Target, a plasmid stabilisation system protein from Shewanella: MNNALEILYTEAFKADVKIAINWKSKVIGLAEARDLIKGLLRDIDNQIRLFPESGSQIDFVPIGVHYSALLKGDYRAVYKIEQDSSGKMTIYLLMFCHQRMDYQTLMRQRHMMKIMNK

Starting binder, a nanobody: QVQLVESGGGLVQAGGSLRLSCAASERISSSDSMGWFRQAPGKEREFVAAIRWGDGNTDYADSVKGRFTISRDNNKNTISLQMNSLKPEDTAVYYCAARRVVYIGGQRQLKAHWGQGTQVTVSS

Backbone model:
């Protein structure tokens, strides 16, 4: 099966999801938190597959790197779009956080830490 | 390149309804999607709704879910947005968009195309 678009969940994104489930479980219980966040992840996946460009732009993107953010429920997903020379588009899910968090500052810090650790 | 022409915008009182339409100048393939975005003064453009052309799969922004319905007419290369229970917060320029697979120099690329927009104003 040929896919023009592939979505990859980074280890950082997966870790963020586990943290979000843990915090939400303290309010509504573990089973309910898992179901809620699993549903939000499915909705995020669907929106990206329908229209990768539907996310809001992140202002401080380095030249050649494009970050997007979208909101589902009380949570925000940050992703980037890459397209290789063959035309395949790959979406990297990078961060998952509550809508009240300053996700732009967090993304800059994670980006800077990645550059410094190289 | 495909041209997208919106129609149906206007002034309506809160609680009212409007129906937007968007016609594409070229055939939309089954793997392509079309959608609606909006931009209010002083705000970033935001996603409203999208539909996959081939299977009719849809998605909606949380702020419009249950009030707005996107639909397609395959015979006319047209999508519509039925907007019910309108609120002053829905006031914006509404843009039609298409995300298509195109071939440039033999290479497949995913491209987004945008219409010129149509004004929707919801008075309180």

The site centres on the target's helical Asn46, Gln47 and Leu50 and the loop from Phe51 to Ser54, flanked by Lys72 and the N-terminus. The binder meets it with all three CDR loops and part of its framework. Numbering is sequential along each chain, with no antibody scheme.

All structures and binding effects here are computed, and none has been tested experimentally. Each round mutates the parent, the best binder so far.

## Round 1

Does binding get worse or better with D59K+R108T?

Prediction: Most likely neither, so the parent stays. In CDR2, Asp59 forms a salt bridge with target Lys72. Lys59 pairs with target Asp43 instead, but sits near the like-charged Lys72, and three neighbouring hydrogen bonds disappear. In CDR3, Thr108 only grazes target Ala4, where arginine packs. Gains and losses may cancel.

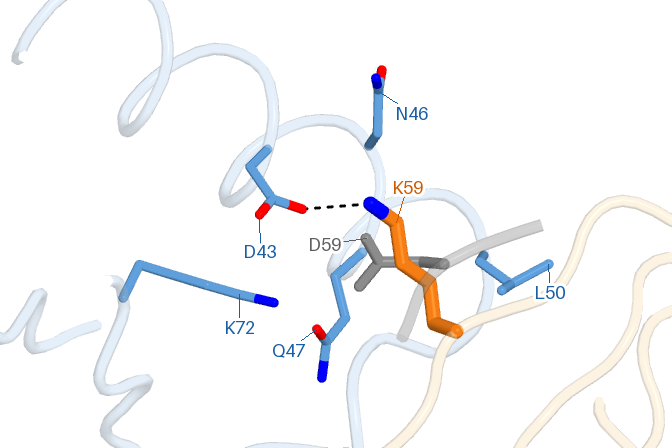
D59K near target Asp43 and Lys72, with the old side chain gray, the new one orange and target residues blue. In every panel, a dashed line is a polar contact in that particular model; only those that persist from model to model count as bonds in the text.

## Round 2

Suppose R108P+Q109T were present. Would the binder become poorer?

Prediction: No, better, and this becomes the parent. Position 108 moves its packing from target Ala4 to Asn3. Thr109 rests on target Gly87, whereas glutamine only brushes Gln83. Proline and branched threonine may steady CDR3, though their contributions cannot be separated.

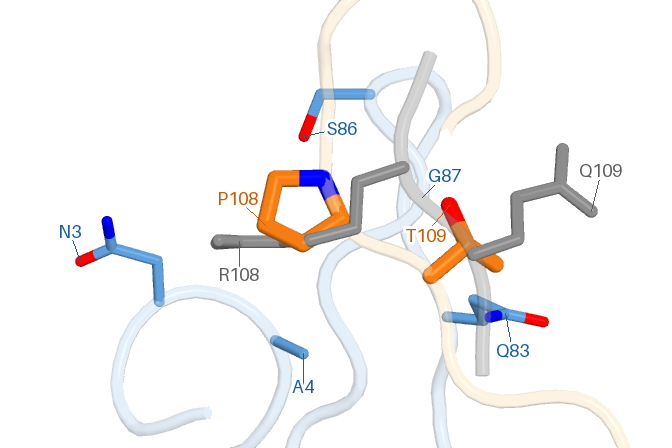
R108P+Q109T near target Asn3, Ala4 and Gly87, with the old binder laid onto the new pose.

## Round 3

Is G35E+D59R tolerated without loss of affinity?

Prediction: No, much affinity is lost, and no reliable pose emerges. Glutamate replaces a CDR1 glycine beside target Phe51, perhaps forcing charge into a tight, nonpolar space. Arginine removes the acidic partner of target Lys72, but so does lysine in round 1, making Glu35 the likelier suspect.

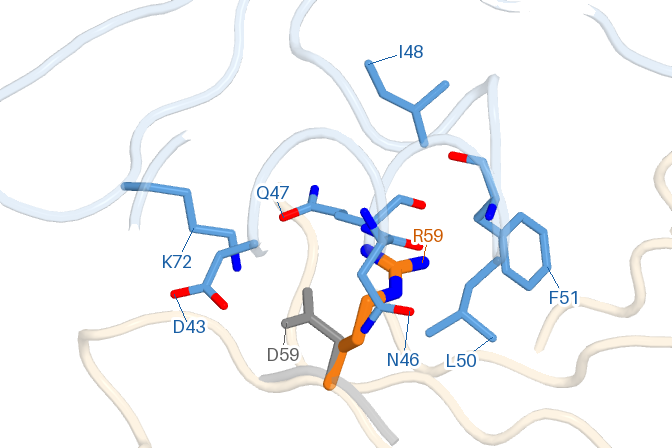
D59R laid onto the parent's pose, near target Asp43, Gln47 and Lys72.

## Round 4

What would you expect S33F+L110V to do to binding strength?

Prediction: Probably weaken it greatly, leaving the pose uncertain. In the parent, CDR1 Ser33 hydrogen-bonds to the backbone of target Leu50, which phenylalanine's side chain cannot do. CDR3 Leu110 packs against target Ala4, Leu5 and Met89, a patch valine may be too short to fill.

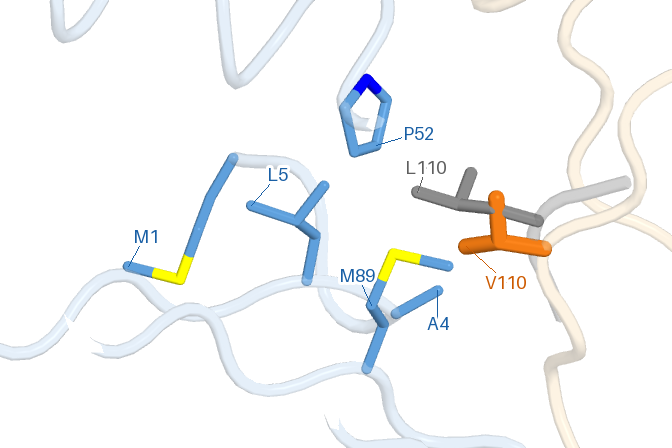
L110V near target Ala4, Leu5 and Met89.

## Round 5

Does binding get worse or better with P108A+A112E?

Prediction: Better, most likely, and both mutations carry forward. Ala108 packs on target Ala4 rather than Asn3, and Leu110 gains contact with target Pro52. CDR3 Glu112 brings like charge near target Glu53, which alanine scarcely reaches. Improved packing may outweigh that repulsion.

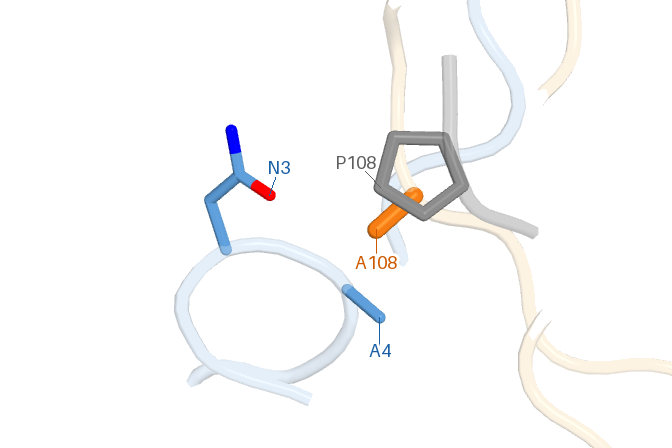
P108A beside target Asn3 and Ala4.

## Round 6

Suppose N57H+L110S were present. Would the binder become poorer?

Prediction: Yes, far poorer. CDR2 Asn57 hydrogen-bonds to target Asn46, but histidine finds no steady partner. Small, polar Ser110 gives up leucine's packing on target Ala4, Leu5 and Pro52. The binder shifts and Ser33 loses target Leu50, suggesting that at least one replaced residue anchors the pose.

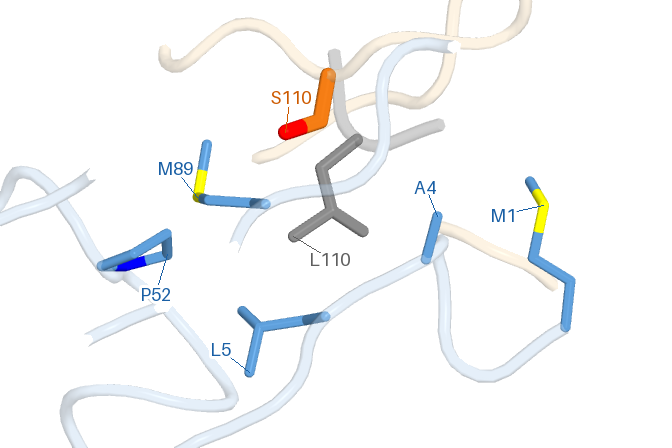
L110S near target Ala4, Leu5 and Pro52.

## Round 7

Is S33G+D59L tolerated without loss of affinity?

Prediction: No, affinity is lost. Glycine lacks the hydroxyl that binds target Leu50's backbone, although binder Arg99 now bonds there. Leu59 packs along the target helix but cannot pair with Lys72, and binder residues 57 and 58 lose their bonds to target Asn46. The added packing apparently fails to compensate.

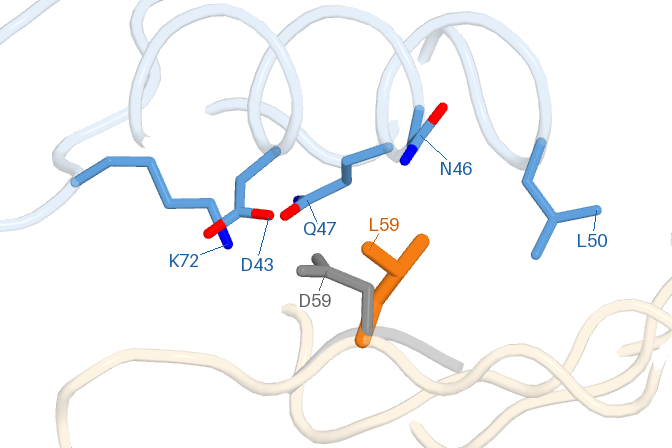
D59L near target Asn46, Gln47, Leu50 and Lys72.

## Round 8

What would you expect T58L+L110M to do to binding strength?

Prediction: Probably weaken it sharply. CDR2 position 58 keeps its backbone hydrogen bond to target Asn46. Met110 retains leucine's partners and adds target Met89, while Asp59 stops packing on target Gln47. These modest changes do not explain so large a drop.

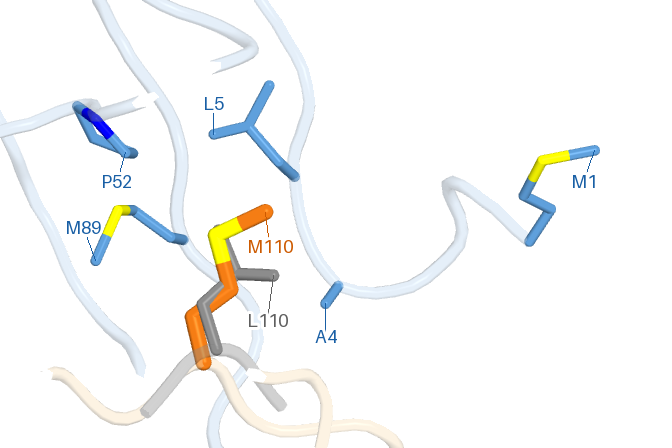
L110M near target Ala4, Leu5, Pro52 and Met89.

## Round 9

Does binding get worse or better with S31G+N57K+T109V+L110F?

Prediction: Much worse, most likely, with no dependable pose. CDR1 Ser31 hardly touches the target, but the other mutations disturb established contacts: Asn57 with target Asn46, Thr109 with target Gly87, and Leu110 with its nonpolar patch. No single cause can be assigned.

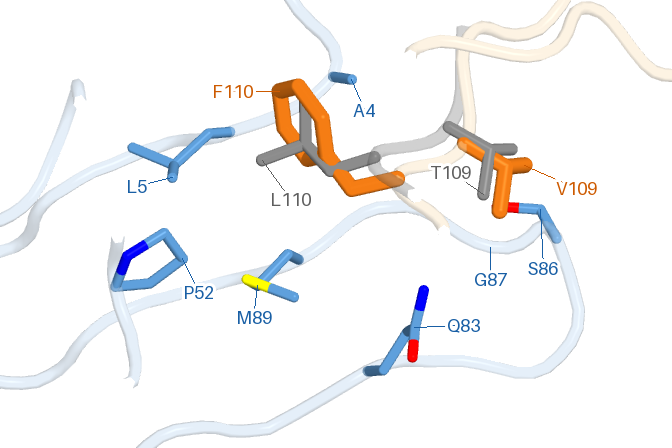
L110F+T109V near target Ala4, Leu5, Pro52 and Gly87.

## Round 10

Suppose A98L+V101Y were present. Would the binder become poorer?

Prediction: Yes, far poorer, and its placement is unclear. In the parent, CDR3 Ala98 and Val101 only skim target Phe51 and Met1, respectively. Larger side chains may crowd the interface or reshape the loop, so light contact need not mean spare room.

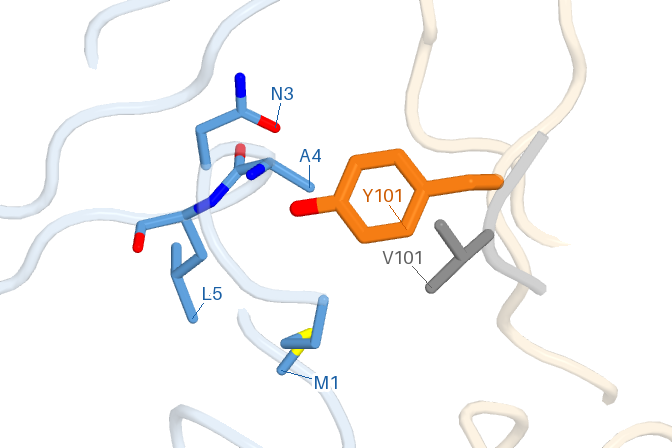
V101Y laid onto the parent's pose, near target Met1, Asn3 and Ala4.

## Round 11

Is S31N+A50G+A108P+E112S tolerated without loss of affinity?

Prediction: Yes, affinity even improves, giving a new parent. Pro108 covers target Asn3 as well as Ala4, and Ser112 removes the like charge beside target Glu53. CDR2 Gly50 gives up alanine's packing on target Leu50 and Phe51, while Ser33 gains Phe51. Position 31 stays peripheral. Better packing and less repulsion plausibly help, but no mutation is isolated.

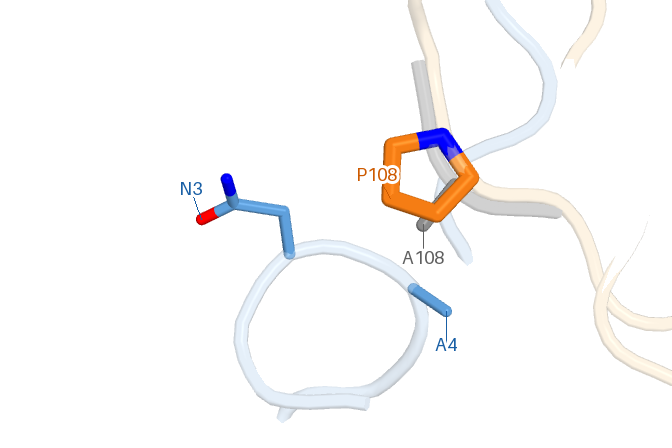
A108P beside target Asn3 and Ala4.

## Round 12

What would you expect G50E+Q107M to do to binding strength?

Prediction: Probably weaken it severely, with no trustworthy pose. Glutamate may bury a charge against target Leu50 and Phe51, where glycine and alanine both fit. CDR3 Gln107 hydrogen-bonds to the backbone of target Asn3, and methionine has no amide to take over.

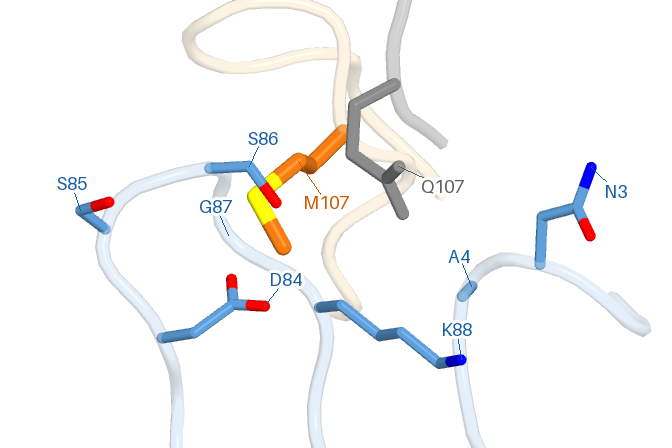
Q107M laid onto the parent's pose, near target Asn3 and Ser86.

## Round 13

Does binding get worse or better with S33T+P108K+T109L+L110F?

Prediction: Much worse, most likely. Thr33 and Leu109 preserve the old contacts, and Lys108 trades packing on target Asn3 for Met1 and a bond to Asn2's backbone. However, Phe110 keeps only target Ala4, losing Met1, Leu5 and Pro52, and Gln107 loses its hydrogen bond. CDR3 seems to fit less well.

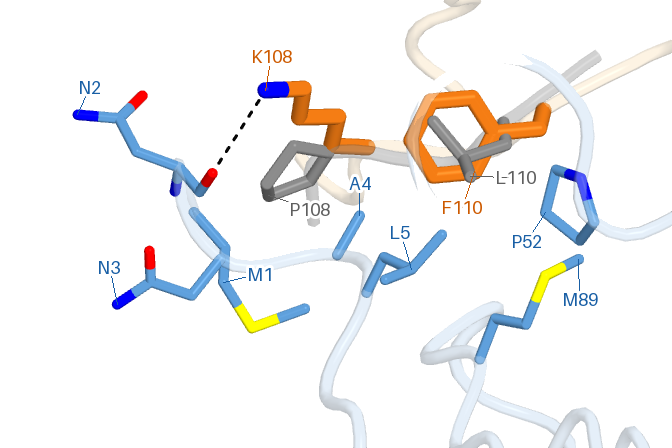
L110F+P108K near target Met1, Asn2, Ala4 and Pro52.

## Round 14

Suppose N31I+P108D were present. Would the binder become poorer?

Prediction: Yes, far poorer. Ile31 loses asparagine's faint contact with target Met1. Asp108 packs on target Asn2 and Ala4 instead of Asn3 and Ala4, while Leu110 loses target Met1 and Ser33 loses target Phe51. An unpaired acid may sit badly here, though the contacts only partly explain the drop.

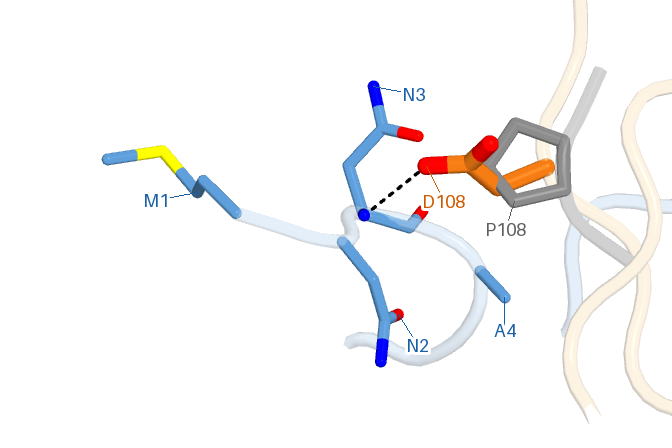
P108D near target Asn2, Asn3 and Ala4.

## Round 15

Is N31S+S33M+A97I+L110I tolerated without loss of affinity?

Prediction: No, the loss is large. Ser31 makes no steady contact, and CDR3 Ile97 packs on target Phe51 as alanine does. Met33 keeps serine's packing but loses its hydrogen bond. Ile110 keeps target Ala4 and gains Met89, but loses Met1, Leu5 and Pro52, suggesting that shape matters as well as hydrophobicity.

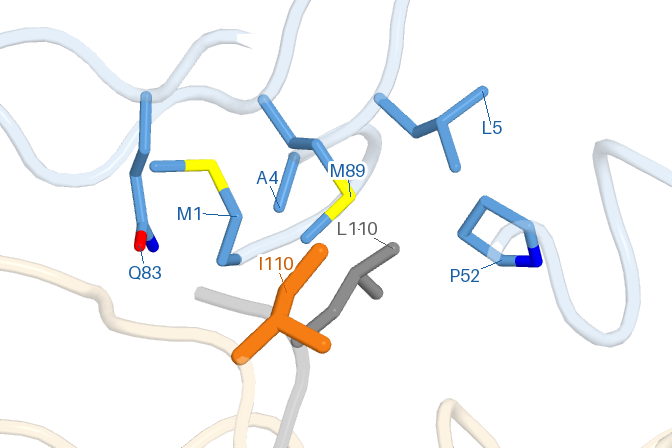
L110I near target Ala4, Leu5, Pro52 and Met89.

## Round 16

What would you expect S33L+I51V to do to binding strength?

Prediction: Probably weaken it greatly, leaving no convincing pose. Leucine adds bulk beside target Leu50 and Phe51 and removes serine's hydrogen-bonding hydroxyl. CDR2 Ile51 has little target contact, so any effect of valine is probably indirect.

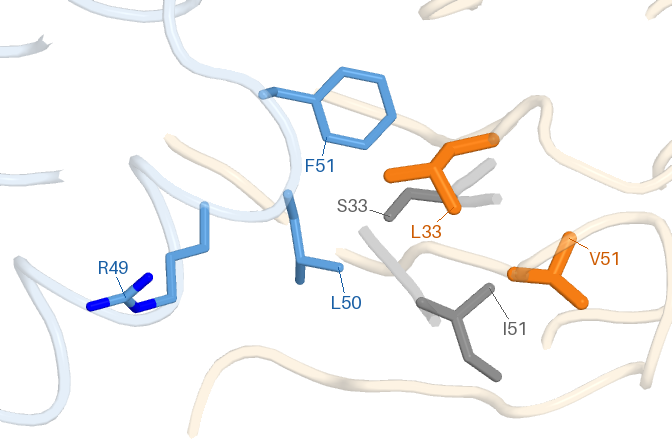
S33L+I51V near target Arg49, Leu50 and Phe51.

## What the predictions favor

The best design comes from round 11 and carries S31N+A50G+R108P+Q109T+A112S. It is predicted to bind far better than the starting nanobody, with a confidently modelled interface.

Final binder: QVQLVESGGGLVQAGGSLRLSCAASERISSNDSMGWFRQAPGKEREFVAGIRWGDGNTDYADSVKGRFTISRDNNKNTISLQMNSLKPEDTAVYYCAARRVVYIGGQPTLKSHWGQGTQVTVSS

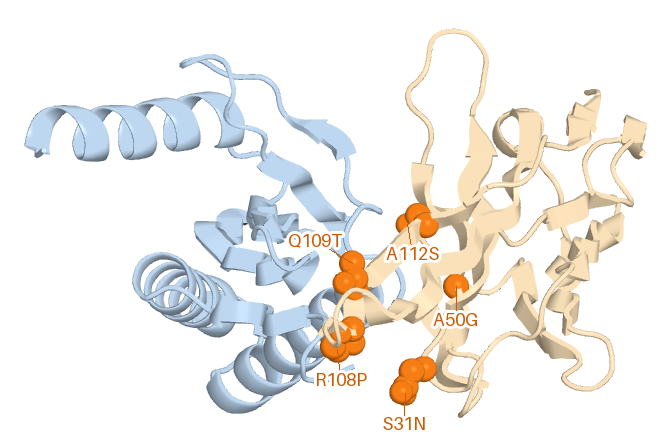
The final complex, with the target pale blue, the binder pale orange and side chains that differ from the start as orange spheres.

Around target Leu50 and Phe51, the predictions favor small binder residues (Ser33, Gly35, Gly50 and Ala97) alongside framework Phe37 and Phe47. Ser33 and Arg99 supply hydrogen bonds to the target backbone. Along the helix, Asn57 and the backbone of Thr58 hold target Asn46, while Asp59 and Lys65 pair with target Lys72 and Asp43, respectively. Lysine at 59 also appears tolerable.

In CDR3, the predictions favor Gln107's amide for target Asn3, a compact proline or alanine at 108, threonine at 109 and leucine at 110. Every variant replacing Ser33 or Leu110 fares worse, although each carries other mutations too. On that evidence, avoid bulk or charge beside target Leu50 and Phe51, the loss of hydrogen-bonding groups at 33, 57 and 107, and even conservative substitutes for Leu110.